# Designing a nanobody against precorrin-2 dehydrogenase

The target is precorrin-2 dehydrogenase from Staphylococcus, possibly just one domain of it: MIPLMFDISDKQVVVIGGGKVAERRVQTLAQYTKHILVISPTLTDVLQKLFENSVIKWCKREFQVADVQTASLIIVATNDSATNKQVLEAKPHHALVNYAEDVTAGDIAFPSILQRGKLTLSVSTQGASPRTHFSNTTRIS

The starting nanobody, numbered sequentially along its chain, is: QVQLVESGGGLVQVGGSLRLSCVVSGSIFALFTVGWYRQAPGKRREMVADINVVDETKYAGSVKGRFTISRDNAKKTSYLQMNNVKPEDTGVYYCRLNNRGSYWGQGTQVTVSS

A model of the two together, with the target as the first chain:
């Protein structure tokens, strides 16, 4: 994978799932776009609070194939293989997909990000352990 | 660019009260845990209080029962209400935002006099 700066400020982001994996992705993405729709029957307490503060939109139900039709970026935050297959088959050709449980299965990955003033640092270990990945980034400041 | 501006510091008598404010711009405030830290001369910066995204609070033992942290997401502001202040509360008070990294304000001086 090539590291890129991707401007998502005006792009529709669809997040499938409402658990801790979804929460982690949303907390990162919400810093860069207002257009986040989460599709899940339930949310974590943090995601619920973000919905209440109008940081995200929430569709309180299971995923449906039509949900990805307007997406530019799709976050699959569930490990359900049927959902993964449905997203791959139904997504617009131009939409990028991240499979949060298997970064190698999708189009994009999310590195660790460290912000120090105007400096943004990102670190990726090409799917190595998240602990090793985060440990390395915490020592850059 | 994320900016944090603390205010409300100053001189306060022992046993008195003071309210600090931290106004945040350039971020989605609701995404962050907000913390208040303080640093006395010659000492390390120490945690005083924090309030997370779901409004759960934590306090240092030395301020519990005397200080109250709160947040107003609509105003992008955190407050630290300091009651019954003691000389050891003297220091520079800093606001911190934390999510996947930290942003710090420049601090506001609190001086407790007898």
């Amino acid at each position: 994978m090539i590291p890129l700066m991707f401007d998502i400020s005006d792009k529709q982001v669809v997040v499938i799932g409402g658990g801790k994996v979804a929460e982690r992705r949303v907390q990162t993405l919400a810093q860069y776009t207002k257009h986040i729709l989460v599709i899940s029957p339930t949310l974590t307490d943090v995601l619920q609070k973000l919905f209440e503060n109008s940081v995200i939109k929430w569709c309180k139900r299971e995923f449906q194939v039509a949900d990805v039709q307007t997406a530019s970026l799709i976050i699959v935050a569930t490990n359900d293989s049927a959902t993964n297959k449905q997203v791959l088959e139904a997504k617009p050709h131009h939409a990028l997909v991240n499979y949060a449980e298997d970064v190698t299965a999708g189009d994009i990955a999310f590195p660790s990000i460290l912000q120090r003033g105007k400096l943004t640092l990102s670190v990726s270990t090409q799917g190595a352990s998240p602990r090793t990945h985060f440990s390395n980034t915490t020592r850059i400041s | 660019q994320v900016q944090l501006v603390e205010s409300g510091g100053g001189l306060v008598q022992v046993g008195g009260s003071l309210r600090l404010s931290c106004v945040v711009s350039g971020s989605i405030f609701a995404l962050f845990t907000v913390g208040w830290y303080r640093q006395a001369p010659g000492k390390r910066r120490e945690m005083v209080a924090d309030i997370n995204v779901v409004d759960e609070t934590k306090y240092a033992g030395s301020v519990k029962g005397r200080f109250t942290i709160s947040r107003d997401n609509a105003k992008k502001t955190s407050y630290l209400q300091m009651n019954n202040v003691k000389p050891e509360d003297t220091g520079v008070y800093y606001c911190r935002l934390n999510n996947r990294g930290s942003y710090w304000g420049q601090g506001t001086q609190v001086t407790v006099s007898s």

All structures and binding effects described here are computed predictions, and none has been measured.

## Variant 1: I28->Q

What happens when the binder's CDR1 takes the change I28->Q?

Prediction: The variant scores far above the starting design. I28 only grazes target A30, whereas Q28 hydrogen-bonds to that residue's backbone and rests against target V55. Glutamine's amide can pair with a backbone group as isoleucine cannot, which probably explains the gain. This variant becomes the working design.

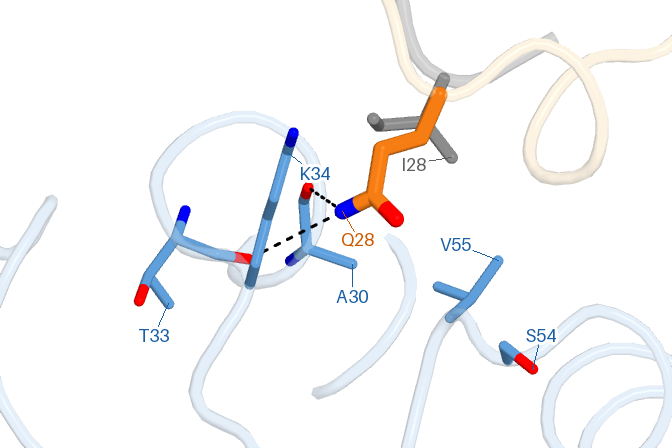
I28->Q near target A30 and V55, with the old side chain gray, the new one orange and the target's residues blue. Each close-up shows one of several predicted models, with close polar atoms joined by dashes; only those that persist from model to model count as bonds in the text.

## Variant 2: G101->I

How does the binder fare with G101->I, which adds a branched side chain to CDR3?

Prediction: It is inferior to the working design by the score. G101 lightly touches target Q115 and R116, while I101 packs against target Q31 and Q115. The added packing does not explain the decline, and the change is set aside.

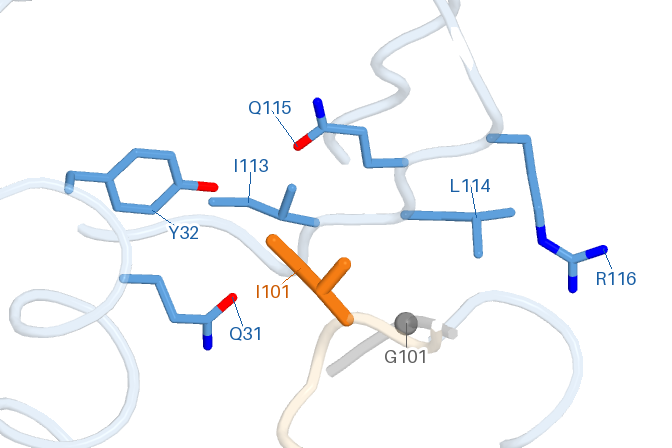
G101->I with target Q31, Y32, Q115 and R116.

## Variant 3: G101->L

What about G101->L, whose side chain branches farther from the backbone?

Prediction: Predicted affinity is lower than the working design's. Leucine meets the same target residues as isoleucine, Q31 and Q115. Since both shapes fare worse, the loop in its present form may favor glycine's small size or flexibility. G101 stays.

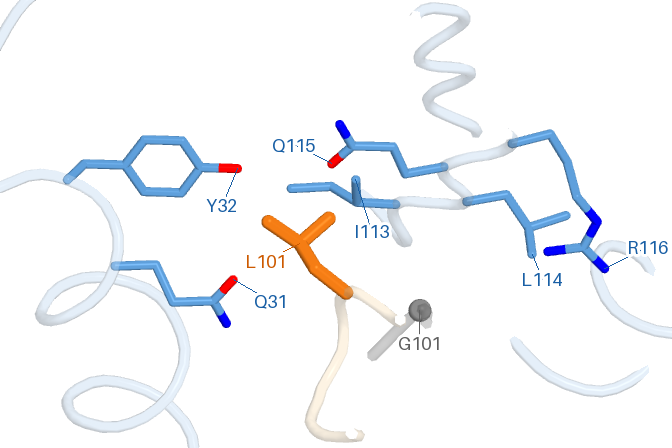
G101->L with target Q31, Y32, Q115 and R116.

## Variant 4: A30->G

What follows from A30->G, which removes a methyl group from the binder's CDR1?

Prediction: The variant falls far below the working design in score. Binder A30 sits against target N53, and with glycine there is no reliable model of the complex. Losing that contact or loosening the loop could be responsible. The alanine is retained.

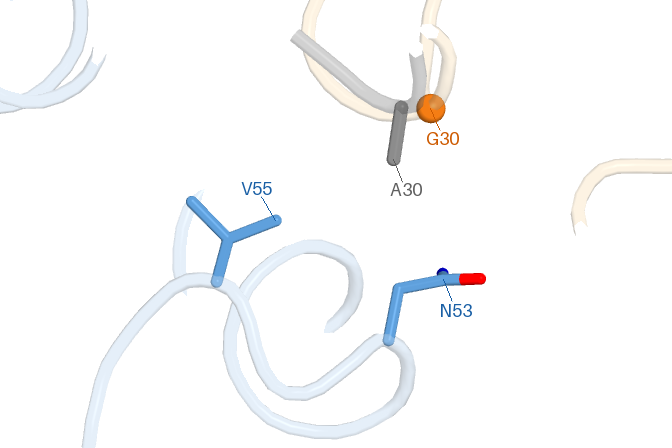
A30->G, laid onto the earlier design's pose, near target N53 and V55.

## Variant 5: R100->D

How does the charge reversal R100->D in the binder's CDR3 play out?

Prediction: The score is about the same. R100 hydrogen-bonds to target T28 but lies near target R24, another positive charge. D100 removes that pairing and hydrogen-bonds to target T28 and Q31, while binder N99 gains packing on Q31. These favorable-looking contacts bring no clear benefit, and the working design keeps R100.

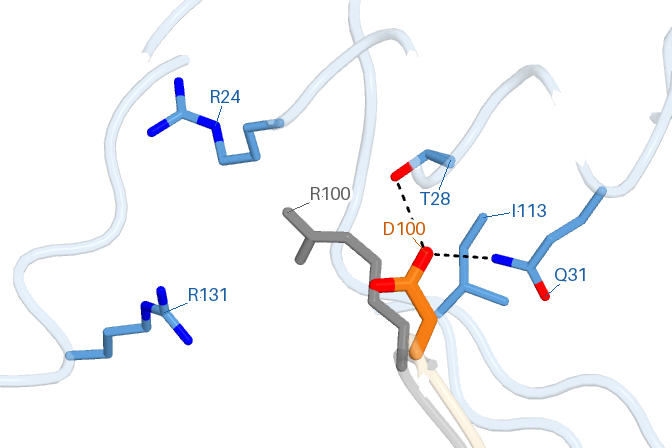
R100->D with target R24, T28, Q31 and I113.

## Variant 6: S102->G

What does S102->G do to the binder, a little farther along CDR3?

Prediction: Predicted affinity is much lower. S102 only brushes target Q115 and R116, and G102 makes no lasting contact. Elsewhere, binder F32 gains packing on target Q31, but binder Q28 leaves target V55 and binder N99 loses its hydrogen bond to the backbone of target Q27. Glycine may loosen the loop enough to disturb distant contacts. S102 remains.

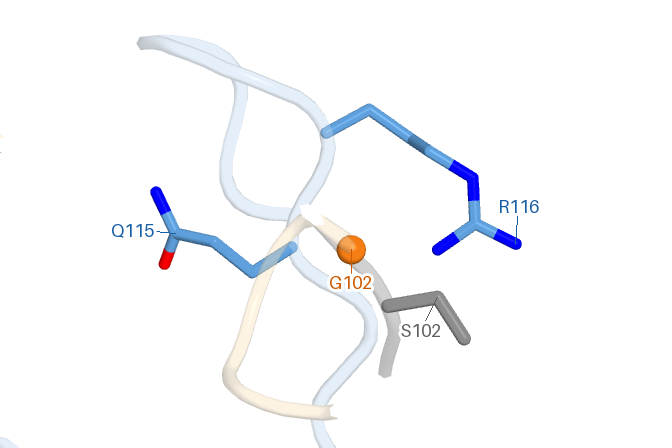
S102->G beside target Q115 and R116.

## Variant 7: F32->Y

What is the effect of F32->Y, which adds a hydroxyl to a ring in the binder's CDR1?

Prediction: The variant is roughly level with the working design. Either ring makes only glancing contact with target Q31, and the hydroxyl finds no target partner. The working design stays as it is.

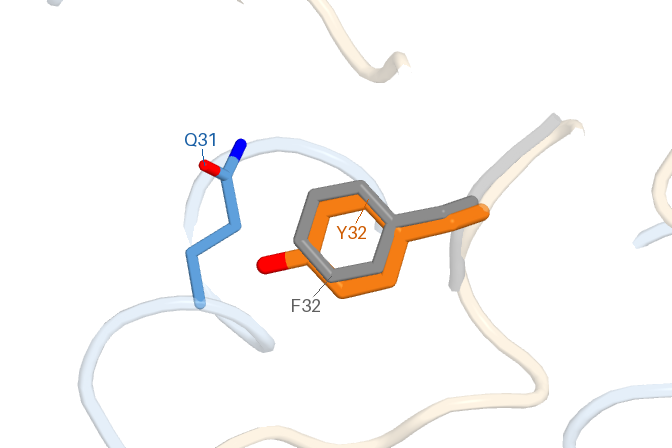
F32->Y beside target Q31.

## Variant 8: N99->D

How does the binder respond to N99->D, an amide-to-acid change in CDR3?

Prediction: By the score, it is far inferior. N99 hydrogen-bonds to the backbone of target Q27 and, through its own backbone, to target Q31. With aspartate, the binder cannot be placed with confidence. A negative charge may be costly to shield from water against this helix. The change is dropped.

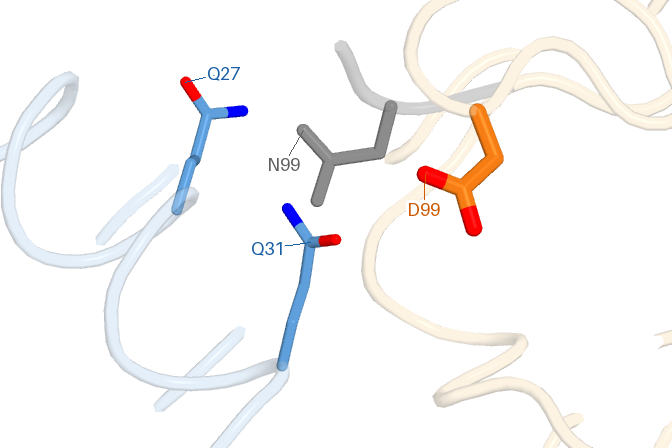
N99->D with target Q27 and Q31.

## Variant 9: V54->A

What comes of shortening a side chain in the binder's CDR2 with V54->A?

Prediction: The variant scores far below the working design. V54 packs against D45 and V46 on a target helix, and the alanine version has no dependable pose. Valine's branches probably supply nonpolar contact that alanine is too short to make, so V54 is kept.

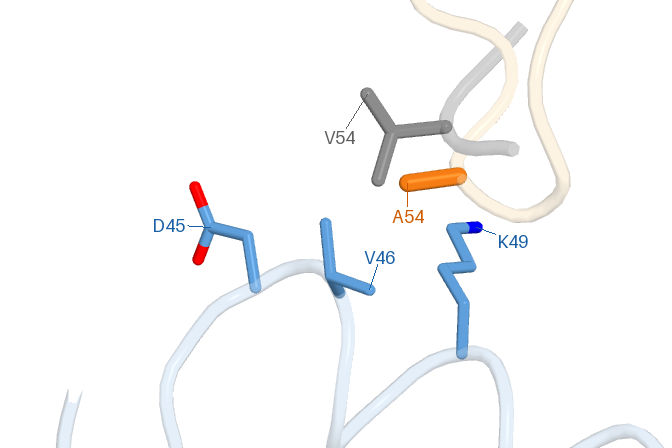
V54->A with target D45, V46 and K49.

## Variant 10: F32->Y, R100->D and G101->I

What happens when the binder takes F32->Y, R100->D and G101->I together?

Prediction: The combination is superior by the score, although separately the first two changes are neutral and the third is unfavorable. Binder Y32 still only grazes target Q31. D100 sheds arginine's closeness to target R24, hydrogen-bonds to target T28 and Q31, packs on target Q31 and I113, and pairs backbone to backbone with target Q115.

Where G101 has only slight contact, I101 packs on target Q31, Y32 and Q115, and its backbone hydrogen-bonds to Q31. Binder N99 also gains contact with Q31, though binder R96 now lies near the like-charged target R116. The changes may jointly settle CDR3 between the target's helix and strand, but none can be credited alone. All three enter the working design.

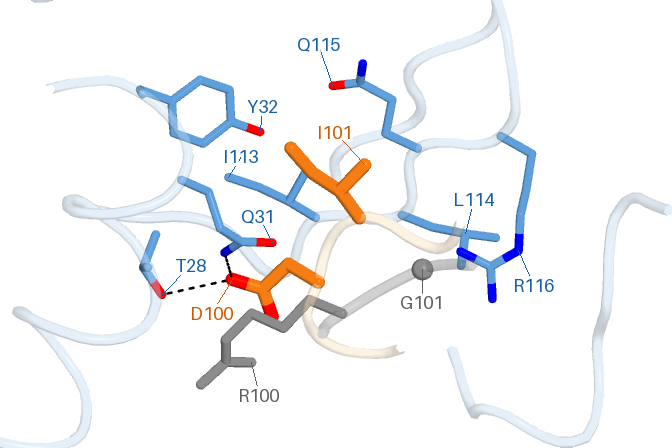
R100->D and G101->I with target T28, Q31, Y32, I113, Q115 and R116.

## Variant 11: R96->L

What does removing a charge from the binder's CDR3 with R96->L do?

Prediction: Predicted affinity is essentially unchanged. R96 sits near target R116, while L96 has no steady target partner. Binder S102 gains a hydrogen bond to R116, but binder N99 loses its bond to the backbone of target Q27. These effects may cancel, or the repulsion may be mild. R96 stays.

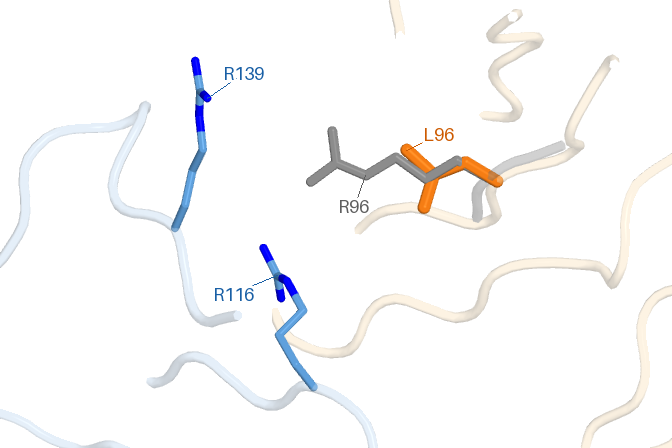
R96->L with target R116 and R139.

## Variant 12: S102->N

How does S102->N, a somewhat larger polar residue in the binder's CDR3, compare?

Prediction: It scores about even with the working design. S102 now pairs its backbone with target Q115 and packs on target R116. N102 holds neither contact steadily, and binder N99 loses a hydrogen bond to target Q31. Given the glycine result, this position may matter more for loop shape than for direct contact. Serine is retained.

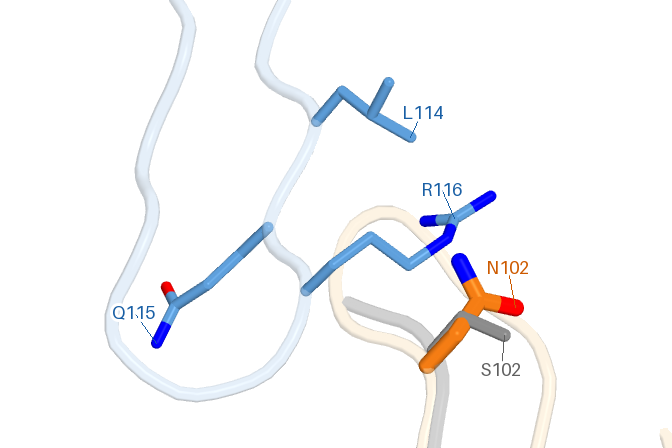
S102->N with target L114, Q115 and R116.

## Variant 13: Y32->H, N99->V and S102->I

What results from making Y32->H, N99->V and S102->I in the binder at once?

Prediction: The variant is far inferior by the score. In the working design, binder Y32 brushes target Q31, N99 hydrogen-bonds to target Q27 and Q31, and S102 lies along target Q115 and R116. The variant yields no trustworthy pose. Branching next to the backbone at 99 and 102 could strain CDR3, but no single change can be blamed. None is carried forward.

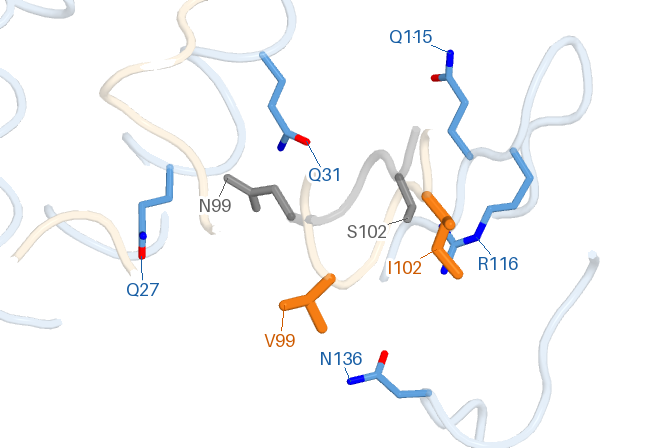
S102->I and N99->V, laid onto the earlier design's pose, with target Q27, Q31, Q115 and R116.

## Variant 14: Y32->S

What if the binder's CDR1 takes Y32->S, keeping a hydroxyl but losing the ring?

Prediction: Predicted affinity is far lower. Binder Y32 hardly touches target Q31, yet with serine the complex cannot be modelled confidently. So slight a contact does not explain the loss. Because phenylalanine and tyrosine perform alike, the ring may support the binder's own loops. The tyrosine stays.

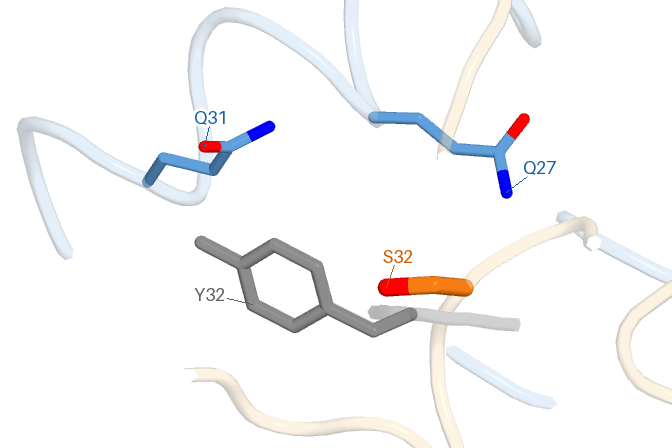
Binder Y32->S near target Q27 and Q31.

## Variant 15: N99->L

How does N99->L, a polar-to-nonpolar change in the binder's CDR3, turn out?

Prediction: The variant scores above the working design. N99 hydrogen-bonds to target Q31 and the backbone of target Q27, whereas L99 simply packs against both residues. Glutamine has a nonpolar stem, and covering it may be worth more here than hydrogen bonds that compete with water. That would also fit aspartate's poor showing. L99 joins the working design.

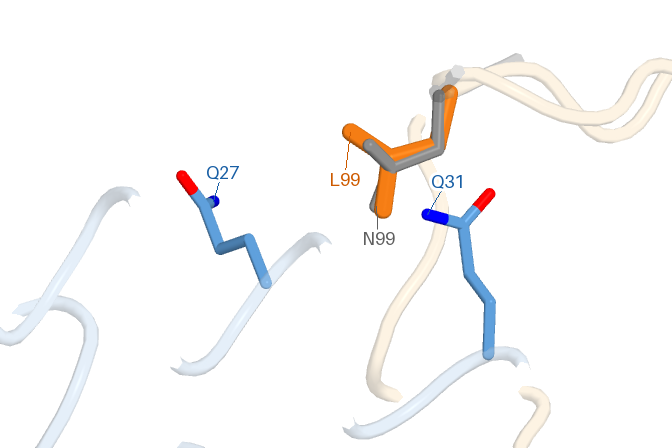
N99->L with target Q27 and Q31.

## Variant 16: L99->P

What does L99->P do at the same binder position?

Prediction: It scores far below the working design. Leucine's packing on target Q27 and Q31 shrinks to a faint touch on Q31, and the binder shifts. Binder D100 loses its hydrogen bond to target T28 and its backbone bond to Q31, while binder R96 moves away from target R116. Proline's constrained backbone probably reshapes the loop. L99 is kept.

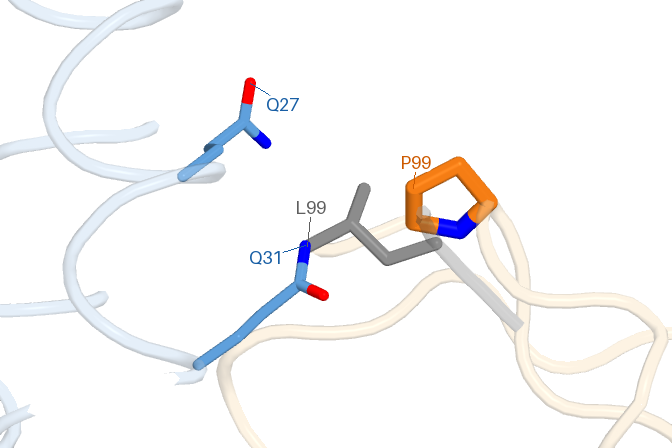
L99->P with target Q27 and Q31.

## Variant 17: L31->G, I101->T and S102->N

How does the binder do with L31->G in CDR1 plus I101->T and S102->N in CDR3?

Prediction: Predicted affinity is much lower. L31 packs on target Q27, A30, Q31 and L50, while G31 only skims Q27 and L50. T101 keeps isoleucine's contact with target Q115 but not with target Q31 and Y32. N102 loses serine's backbone pairing with Q115 and only grazes target R116.

Binder D100 also loses its backbone bond to Q31 and its packing on target I113, and binder R96 moves away from R116. Since S102->N alone is neutral in an earlier working design, lost packing at 31 or 101 is the likelier cause, though neither change is isolated. The working design is unchanged.

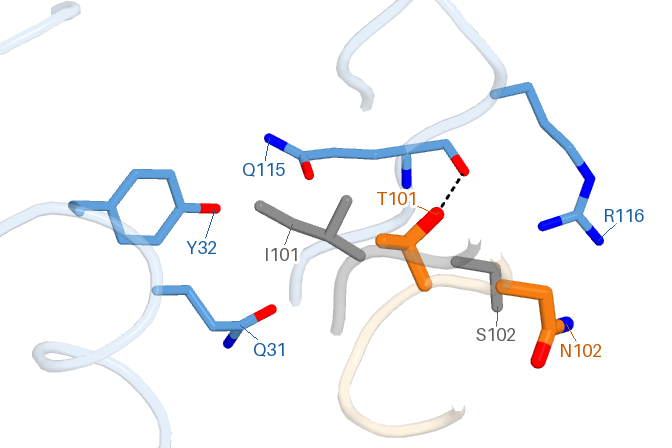
I101->T and S102->N with target Q31, Y32, Q115 and R116.

## The final design

The best design is variant 15, which carries I28->Q, F32->Y, N99->L, R100->D and G101->I. It scores far above the start, and its interface is predicted with confidence.

Its sequence is: QVQLVESGGGLVQVGGSLRLSCVVSGSQFALYTVGWYRQAPGKRREMVADINVVDETKYAGSVKGRFTISRDNAKKTSYLQMNNVKPEDTGVYYCRLNLDISYWGQGTQVTVSS

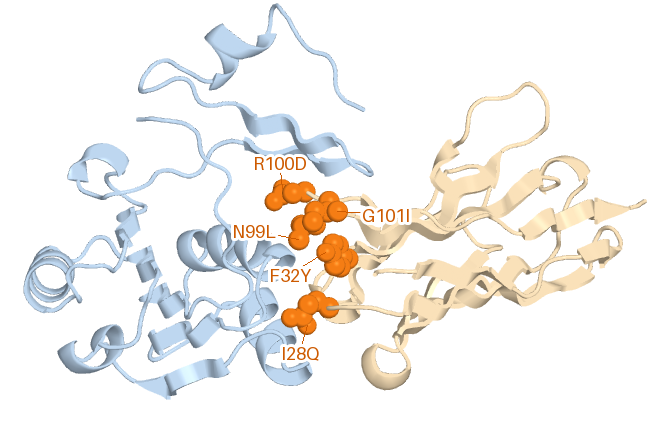
The whole final complex, with the target pale blue, the binder pale orange and the side chains that differ from the start as orange spheres.

## What this target wants from a binder

The predictions favor close packing around the target helix bearing Q27 and Q31, with leucine at binder positions 31 and 99. Binder D100 and I101 link that helix to the strand from I113 to R116, but they score well only in a set that also includes binder Y32. Serine at 102 pairs with the strand, and asparagine is tolerated there.

Around the target's other contacted helix, the modelled interface uses binder A30 and framework N73 against N53, binder V54 against D45 and V46, and binder V53 and D55 against K49, with D55 forming a salt bridge. Of these, only A30 and V54 are varied, and both fare much worse when shortened. Nearby, glutamine is favored over isoleucine at binder position 28.

The predictions also favor an aromatic ring at binder position 32, despite its modest target contact. They argue against glycine at binder positions 30 and 102, serine at 32, alanine at 54, and aspartate or proline at 99.